Student: The target is the beta-lactamase hydrolase-like protein from Marinobacter: MFATVCDYGHLFSKSIPGDEAVDLRKIDDRISVTPQIQIADLPAIASLGFKTLVANRPDNEEPGQPLMAGIEEAAREHGLQWVYMPVASGNISDDDVERFGAMIRTADAPVLAFCRSGTRCTVLWALSSAGETPAKEIFEKAQSAGYDISGIAPRLAQRAQKNS

The starting nanobody, numbered sequentially like the target, is: QVQLQESGGGLVQPGGSLRLSCAASGTESFRNFIGWYRQAPGKERELVASITRRGNTYYAESVEGRFTISRDNVKNTLYLQMNSLKPEDTAMYYCRDFGPTSWGQGTQVTVSS

In silico complex, binder last:
Amino acid sequence: MFATVCDYGHLFSKSIPGDEAVDLRKIDDRISVTPQIQIADLPAIASLGFKTLVANRPDNEEPGQPLMAGIEEAAREHGLQWVYMPVASGNISDDDVERFGAMIRTADAPVLAFCRSGTRCTVLWALSSAGETPAKEIFEKAQSAGYDISGIAPRLAQRAQKNS
Amino acid sequence: QVQLQESGGGLVQPGGSLRLSCAASGTESFRNFIGWYRQAPGKERELVASITRRGNTYYAESVEGRFTISRDNVKNTLYLQMNSLKPEDTAMYYCRDFGPTSWGQGTQVTVSS
């Protein structure tokens, strides 16, 4: 039997069906990624032990997308730290990568990052890990999480040379 | 877009202390993690210290034990207490939250005998 512990008054004690669980894609012990989440997912995310929730997606990319302010409120209600770091699809700057790396160094782990599909989050993680983690290991961890990021190999190599 | 205003820099002798401040306009400016960066002439900007909304911190190795970051969520103000300053700490100092903000003008710290 699975239960959501989110109780808004006397109405809620029902179990949540297990097949509606958040689509978690583990990168390593510190960070996982996931496609767009819903506000209703926050109790499950918190019960899995995540400490920090990161949004890499701006508002208004698609109709029906939940507002990040609503997800932020739910994160606070469930004791998660919230980080809003949107990047546009197809436009991940070096500044975005540096700030994502700084977030990882600062945050209470485990971290859950989301965007539309998890791809932006995975690319940010990979580029911010350049020089500290071997490229082969970076690609293997991304692939194990379900993401083929081989197309960033030149950029990953370039950042590894710059990284101290 | 939120603007951040750094202040508190100045000229100080080695071993001295300074306290930097960062003030933000807007109601959402300090809802993210936030940090202090510095940029010395001819060098790239580097993260010096950062702090979560709940007060957990990170420090660069070069400043750990000498610098203390803190935040006042009521006043929307970030501080950097810098003790035991060294000539190597000479740089322009910037605050930046980790969200969609831009760099401010910074505040100059000069440590000179």

Tutor: Every structure and outcome we discuss is a computed prediction, not an experimental result.

Student: What is your verdict on Thr52Asn in CDR2 together with Phe98Trp in CDR3?

Tutor: Unfavourable; predicted binding falls sharply. In the starting design, our reference, binder Thr52 hydrogen-bonds to target Gln81, while binder Phe98 rests against target Met85, Ala102 and Met103. The candidate has no reliable pose, and neither edit can be blamed alone.

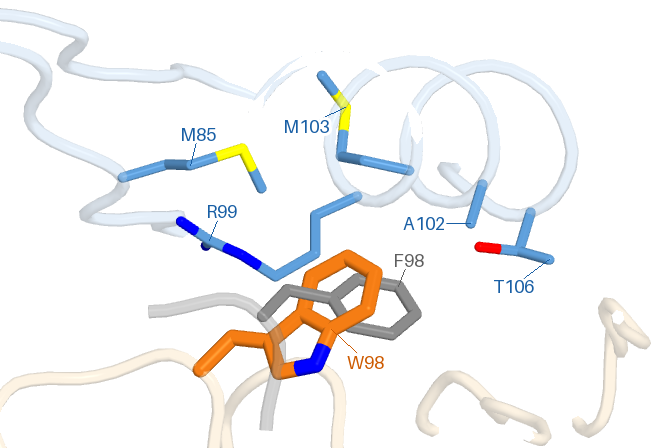
Phe98Trp beside target Met85, Arg99, Ala102 and Met103, with the old side chain gray, the new one orange and target residues blue. The close-ups each come from a single predicted structure, whose polar contacts are dashed; the text counts only contacts that most of the models share.

Student: How do Asn32Phe in CDR1 and Arg54Asn in CDR2 affect the favourability of binding?

Tutor: It is predicted to drop steeply. Binder Asn32 and Arg54 hydrogen-bond to the target backbone at Tyr84 and Gly79 respectively, and the arginine forms a salt bridge with target Asp108. The edits remove an amide at one site and a charge at the other, but no dependable pose shows which matters.

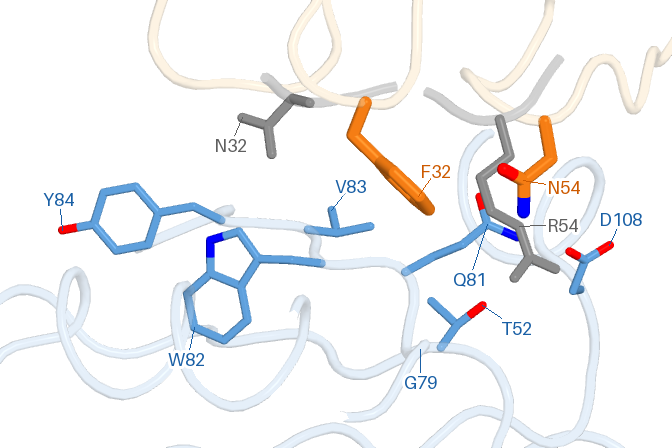
Asn32Phe and Arg54Asn with target Gly79, Gln81, Tyr84 and Asp108.

Student: Do Tyr58Val in CDR2 and Gly99Asn in CDR3 give better affinity than the reference?

Tutor: No, predicted affinity is poorer. Binder Tyr58 lies against target Arg105 and Thr106, whereas the shorter valine reaches only Arg105. Binder Gly99's backbone hydrogen bond to target Arg99 gives way to one from asparagine to the backbone of target Tyr84. Binder Phe33, Leu47 and Ser50 also lose some packing, which may outweigh gains around binder Arg96.

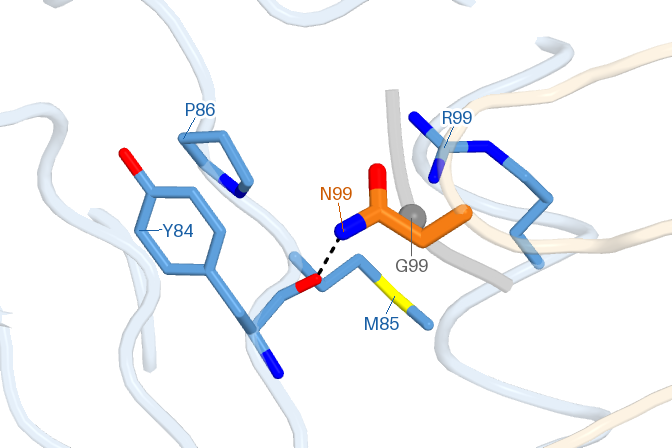
Gly99Asn with target Tyr84, Met85, Pro86 and Arg99.

Student: Can I make Phe33Tyr in CDR1 and expect to keep binding?

Tutor: No, modelled binding drops a long way. Binder Phe33 nestles among target Gln81, Val83, Met103, Thr106 and Ala107. Tyrosine adds just a hydroxyl, yet the candidate cannot be placed reliably. Plausibly this largely nonpolar patch lacks the room or a hydrogen-bond partner for it.

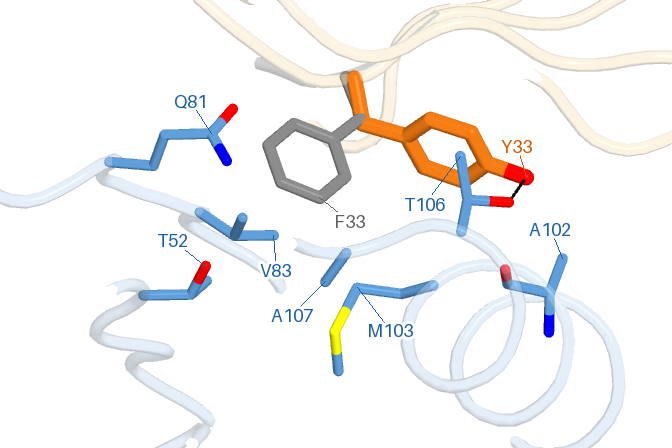
Phe33Tyr among target Gln81, Val83, Met103, Thr106 and Ala107.

Student: Is it correct to say that Phe98Met outperforms the reference?

Tutor: No, it is predicted to underperform. Methionine keeps the contact with target Met85 but loses those with target Ala102 and Met103, along with the backbone hydrogen bond to target Arg99. A flexible chain probably covers this helix face less well than the flat phenyl ring.

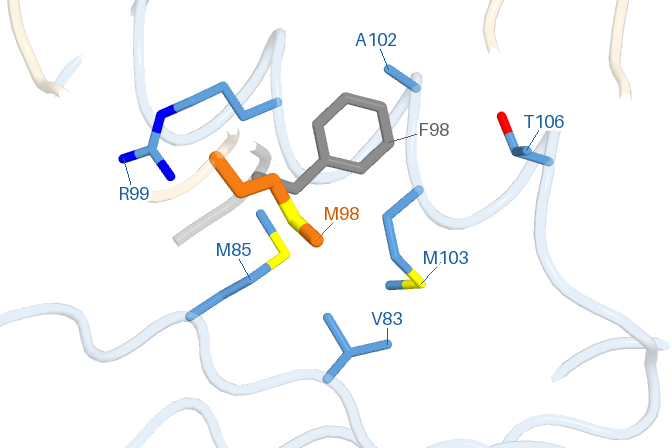
Phe98Met with target Met85, Arg99, Ala102 and Met103.

Student: Quick question: does Gly99Asp make the nanobody bind better?

Tutor: No, it is expected to bind far worse. Binder Gly99 hydrogen-bonds through its backbone to target Arg99, so an acid might look attractive. However, that target helix also carries Asp95 and Glu98, which could repel it. Without a trustworthy pose, this remains a guess.

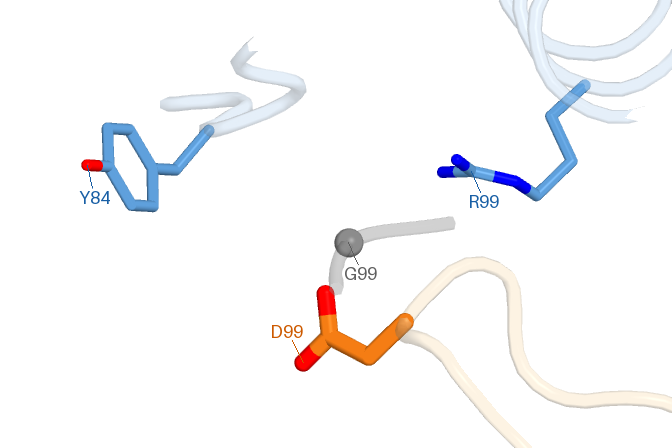
Gly99Asp with target Tyr84 and Arg99.

Student: How would you judge Arg31Tyr in CDR1 with Asn56Gly in CDR2?

Tutor: Unfavourable; computed binding goes down. Binder Arg31 forms a salt bridge with target Glu72, though it also sits near the like charge of target Arg76. Binder Asn56 hydrogen-bonds to target Asp108. Neither replacement makes a lasting contact, so either loss could contribute.

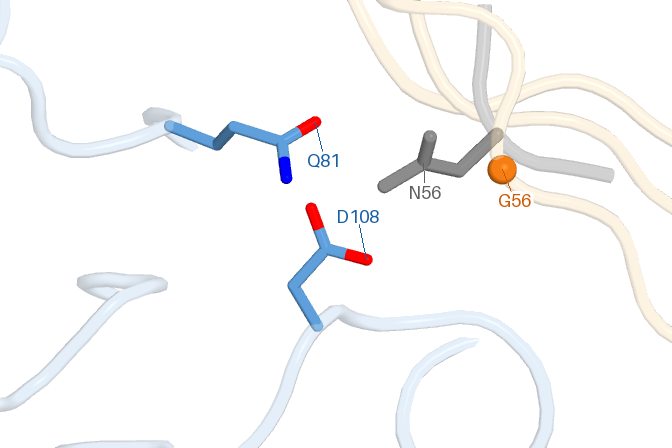
Asn56Gly with target Gln81 and Asp108.

Student: What happens to the favourability of binding with Arg31Ser and Gly99Asn?

Tutor: It is predicted to go up, and this candidate becomes the reference. Binder Ser31 makes no steady contact, giving up both the attraction to target Glu72 and the repulsion from target Arg76. Binder Asn99 touches target Met85 and hydrogen-bonds to target Arg99, while binder Arg96 gains a salt bridge with target Glu98. Gly99Asn also appears in the poorer candidate with Tyr58Val, so the accompanying edit matters, and the credit here belongs to the pair.

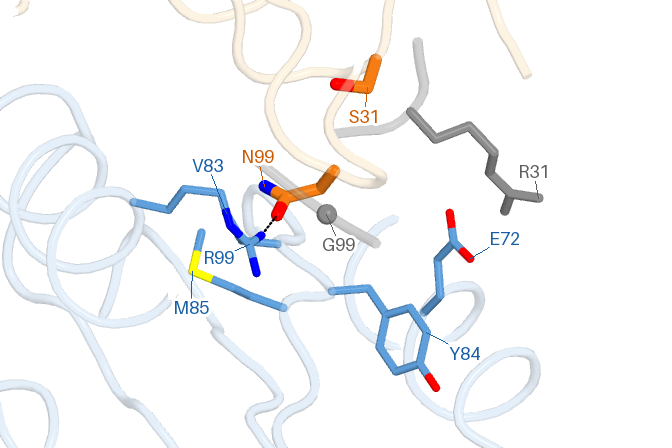
Arg31Ser and Gly99Asn with target Glu72, Tyr84, Met85 and Arg99.

Student: Do Asn56His and Tyr58Leu give better affinity than this reference?

Tutor: No, much poorer predicted affinity. In the reference, binder Asn56 hydrogen-bonds to target Gln81 and leans on target Asp108, while binder Tyr58 covers target Arg105 and Thr106. Histidine may be too bulky for its spot, but no convincing pose emerges, and the edits are not tested separately.

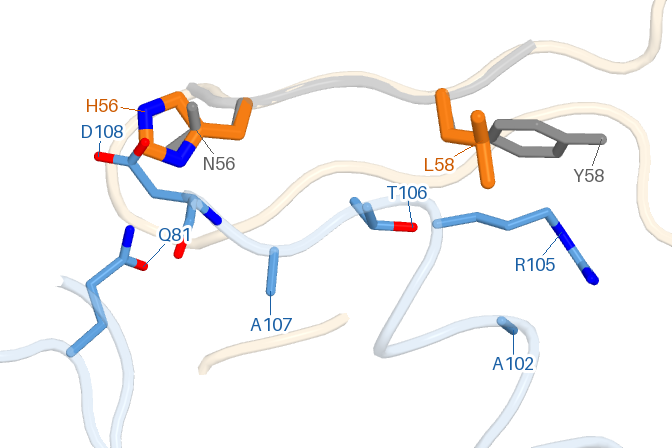
Asn56His and Tyr58Leu laid onto the earlier design's pose, with target Gln81, Arg105, Thr106 and Asp108.

Student: Can I make Thr52Asn alone and expect to keep binding?

Tutor: Yes, predicted binding improves greatly, making this the new reference. Binder Thr52 only rests against target Thr106 in the previous reference, whereas asparagine hydrogen-bonds to that residue's backbone and to target Asp108. Binder Arg54 regains its salt bridge with Asp108, and binder Asn56 bonds to the target backbone at Thr106 and Ala107. The amide seems to organise a polar network where the helix ends and backbone groups become available.

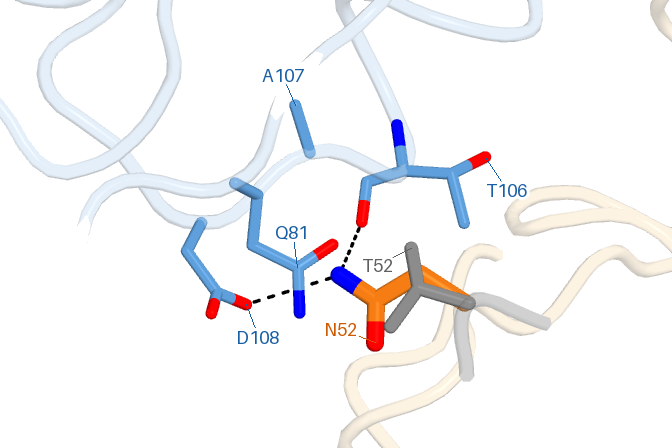
Thr52Asn with target Gln81, Thr106, Ala107 and Asp108.

Student: Does a candidate with Phe98Trp and Asn99Ser outperform the reference?

Tutor: No, it underperforms by a wide margin in the predictions. Tryptophan lies against target Met85 and Arg99 instead of Ala102 and Met103. Serine keeps asparagine's hydrogen bond to the backbone of target Tyr84 but loses the one to target Arg99. Binder Phe33 and Tyr37 lose contacts too, suggesting that the disturbance spreads beyond CDR3.

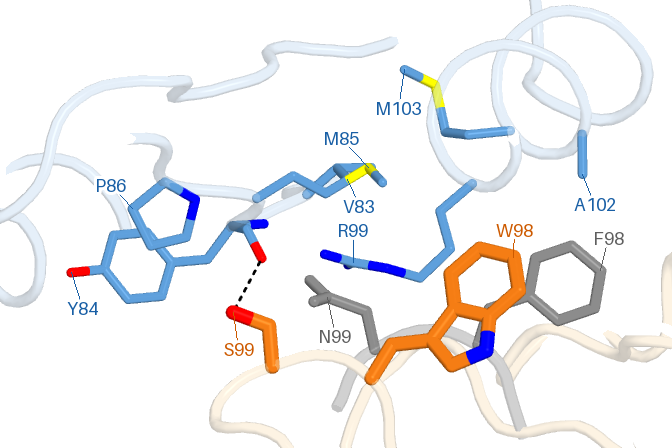
Phe98Trp and Asn99Ser with target Tyr84, Met85, Arg99, Ala102 and Met103.

Student: Briefly, does Thr101Tyr in CDR3 improve binding?

Tutor: No, it is predicted to bind worse. Binder Thr101 hydrogen-bonds to target Arg99, while tyrosine finds no stable partner. Binder Asn99 also loses its bonds to target Tyr84 and Arg99. Both side chains carry a hydroxyl, but tyrosine presumably holds it too far out to serve the same role.

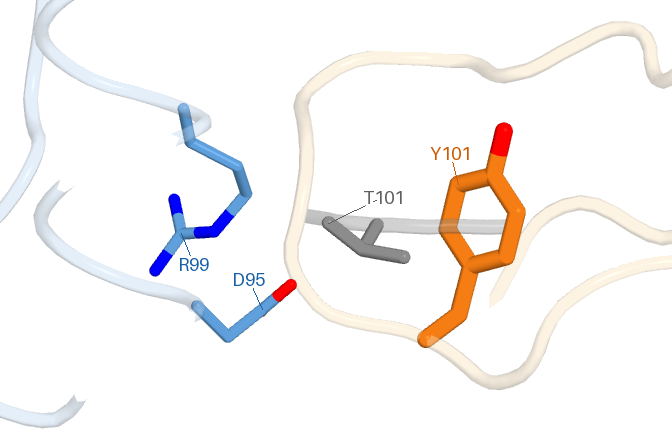
Thr101Tyr with target Asp95 and Arg99.

Student: What verdict do Asn32Asp and Arg54Asn get?

Tutor: Neutral; predicted binding is about level, and the reference stays. Binder Asn32 hydrogen-bonds to target Gln81, whereas aspartate only grazes target Arg76, Gln81 and Trp82. At binder position 54, a hydrogen bond to target Asp108 replaces the salt bridge and the contacts with target Gly79 and Gln81. The arginine thus appears dispensable here.

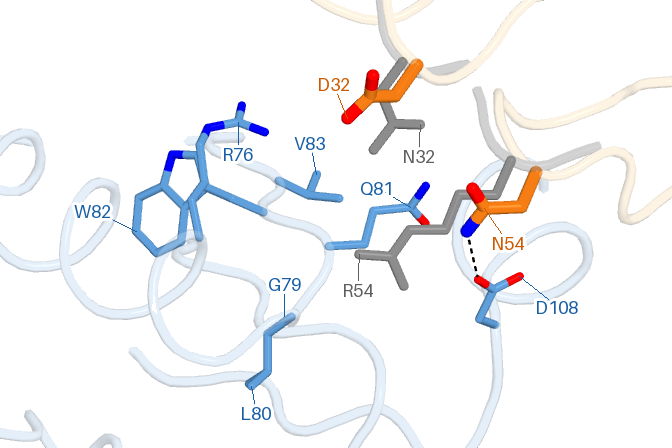
Asn32Asp and Arg54Asn with target Arg76, Gly79, Gln81, Trp82 and Asp108.

Student: How does Asn32Asp alone affect the favourability of binding?

Tutor: It is essentially unaffected in the predictions, and the edit is not kept. The hydrogen bond to target Gln81 gives way to faint contact with target Arg76 and Trp82, while binder Asn99 gains packing against target Met103. The lost bond may be worth little, or the changes may cancel.

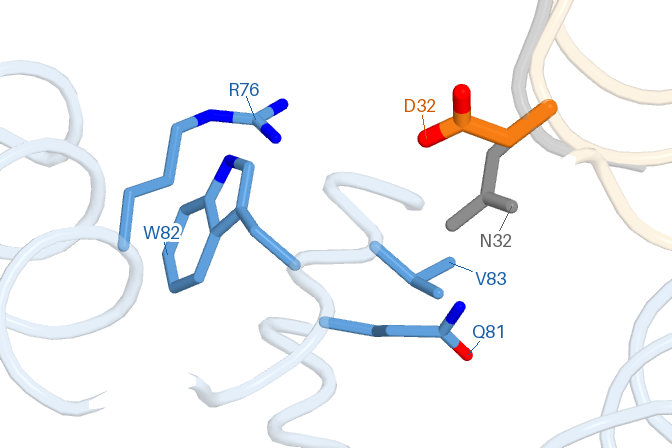
Asn32Asp with target Arg76, Gln81, Trp82 and Val83.

Student: Do Asn52Arg and Thr101Glu give better affinity than the reference?

Tutor: No, computed affinity is far poorer. Binder Asn52 bonds to target Thr106 and Asp108, and binder Thr101 to target Arg99. The new charges look complementary to Asp108 and Arg99, yet no reliable pose results. Longer side chains may overshoot partners that short ones reach, though either edit could be responsible.

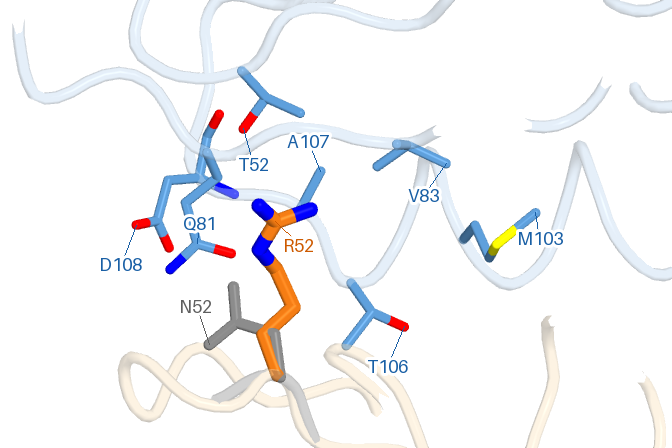
Asn52Arg laid onto the earlier design's pose, with target Gln81, Thr106, Ala107 and Asp108.

Student: Can I make Phe98Trp alone and expect to keep binding?

Tutor: No, predicted binding drops sharply. The pose shifts, and the larger ring meets target Met85 and Arg99 in place of Ala102 and Met103. Binder Phe33 leaves target Thr106 and Ala107, and binder Tyr37 loses its hydrogen bond to target Glu98. Tryptophan seems too large for this site, which may also explain the two earlier candidates containing it.

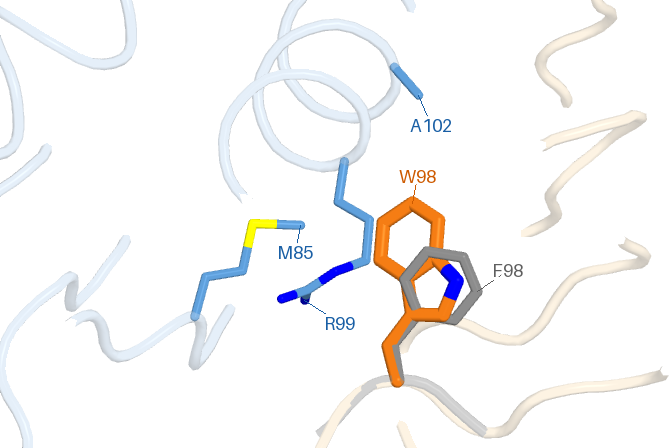
Phe98Trp with the old binder laid onto the new pose, beside target Met85, Arg99 and Ala102.

Student: Is it correct to say that Arg54Asn with Tyr58Leu outperforms the reference?

Tutor: Yes, it is predicted to bind better, and both edits are kept. Binder Asn54 trades arginine's salt bridge and other contacts for a hydrogen bond to target Asp108. Binder Leu58 touches target Arg105 and Thr106, where the reference's tyrosine reaches only Arg105. Binder Asn99 gains packing against target Met103, although binder Leu47, Ser50 and Asn52 each lose a contact. Since Arg54Asn looks neutral alongside Asn32Asp, leucine's fit may be what helps, but no candidate isolates it.

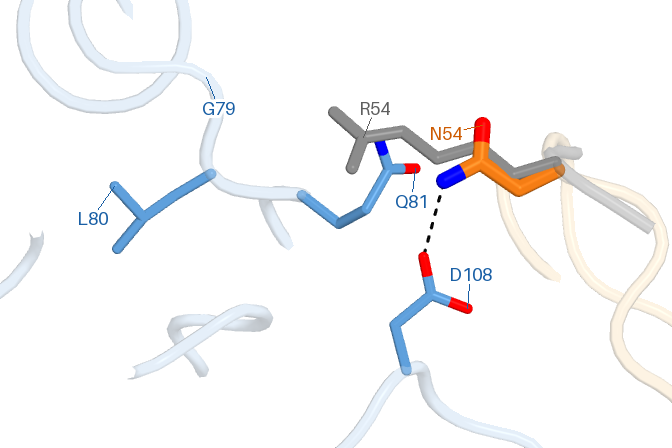
Arg54Asn with target Gly79, Leu80, Gln81 and Asp108.

Student: Which design is best overall?

Tutor: That last candidate, which carries Arg31Ser, Thr52Asn, Arg54Asn, Tyr58Leu and Gly99Asn. It is predicted to bind far better than the start, and its interface is modelled with confidence.

Its sequence is: QVQLQESGGGLVQPGGSLRLSCAASGTESFSNFIGWYRQAPGKERELVASINRNGNTLYAESVEGRFTISRDNVKNTLYLQMNSLKPEDTAMYYCRDFNPTSWGQGTQVTVSS

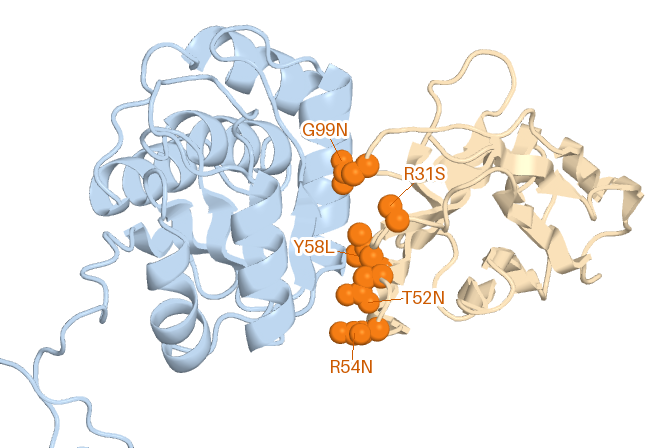
The whole final complex, with the target pale blue, the binder pale orange and side chains that differ from the start as orange spheres.

Student: So what does this target want from a binder?

Tutor: The predictions favour a closely fitted hydrophobic centre bordered by short polar side chains. Binder Phe33 covers target Val83, Met103, Thr106 and Ala107, and binder Phe98 covers target Arg99, Ala102 and Met103. Phenylalanine beats every alternative tried at those positions.

In CDR2, they favour asparagines: binder Asn52, the clearest single gain, and Asn54 hydrogen-bond to target Asp108, while binder Asn56 holds the adjacent target backbone. Binder Leu58 adds nonpolar contact with target Arg105 and Thr106. Toward the helix's other end, binder Asn99 and Thr101 hydrogen-bond to target Arg99, binder Arg96 pairs with target Asp95 and Glu98, and the binder's framework Tyr37 bonds to that same glutamate. Binder position 31 needs no steady contact, and position 32 accepts asparagine or aspartate.

The predictions argue against tyrosine at binder positions 33 or 101, methionine or tryptophan at 98, and aspartate at 99. Bulky replacements at 32, 52 and 56 are suspect too, though each appears only alongside another edit. Around this target's charged residues, they favour a side chain that fits and hydrogen-bonds over one that merely brings the opposite charge.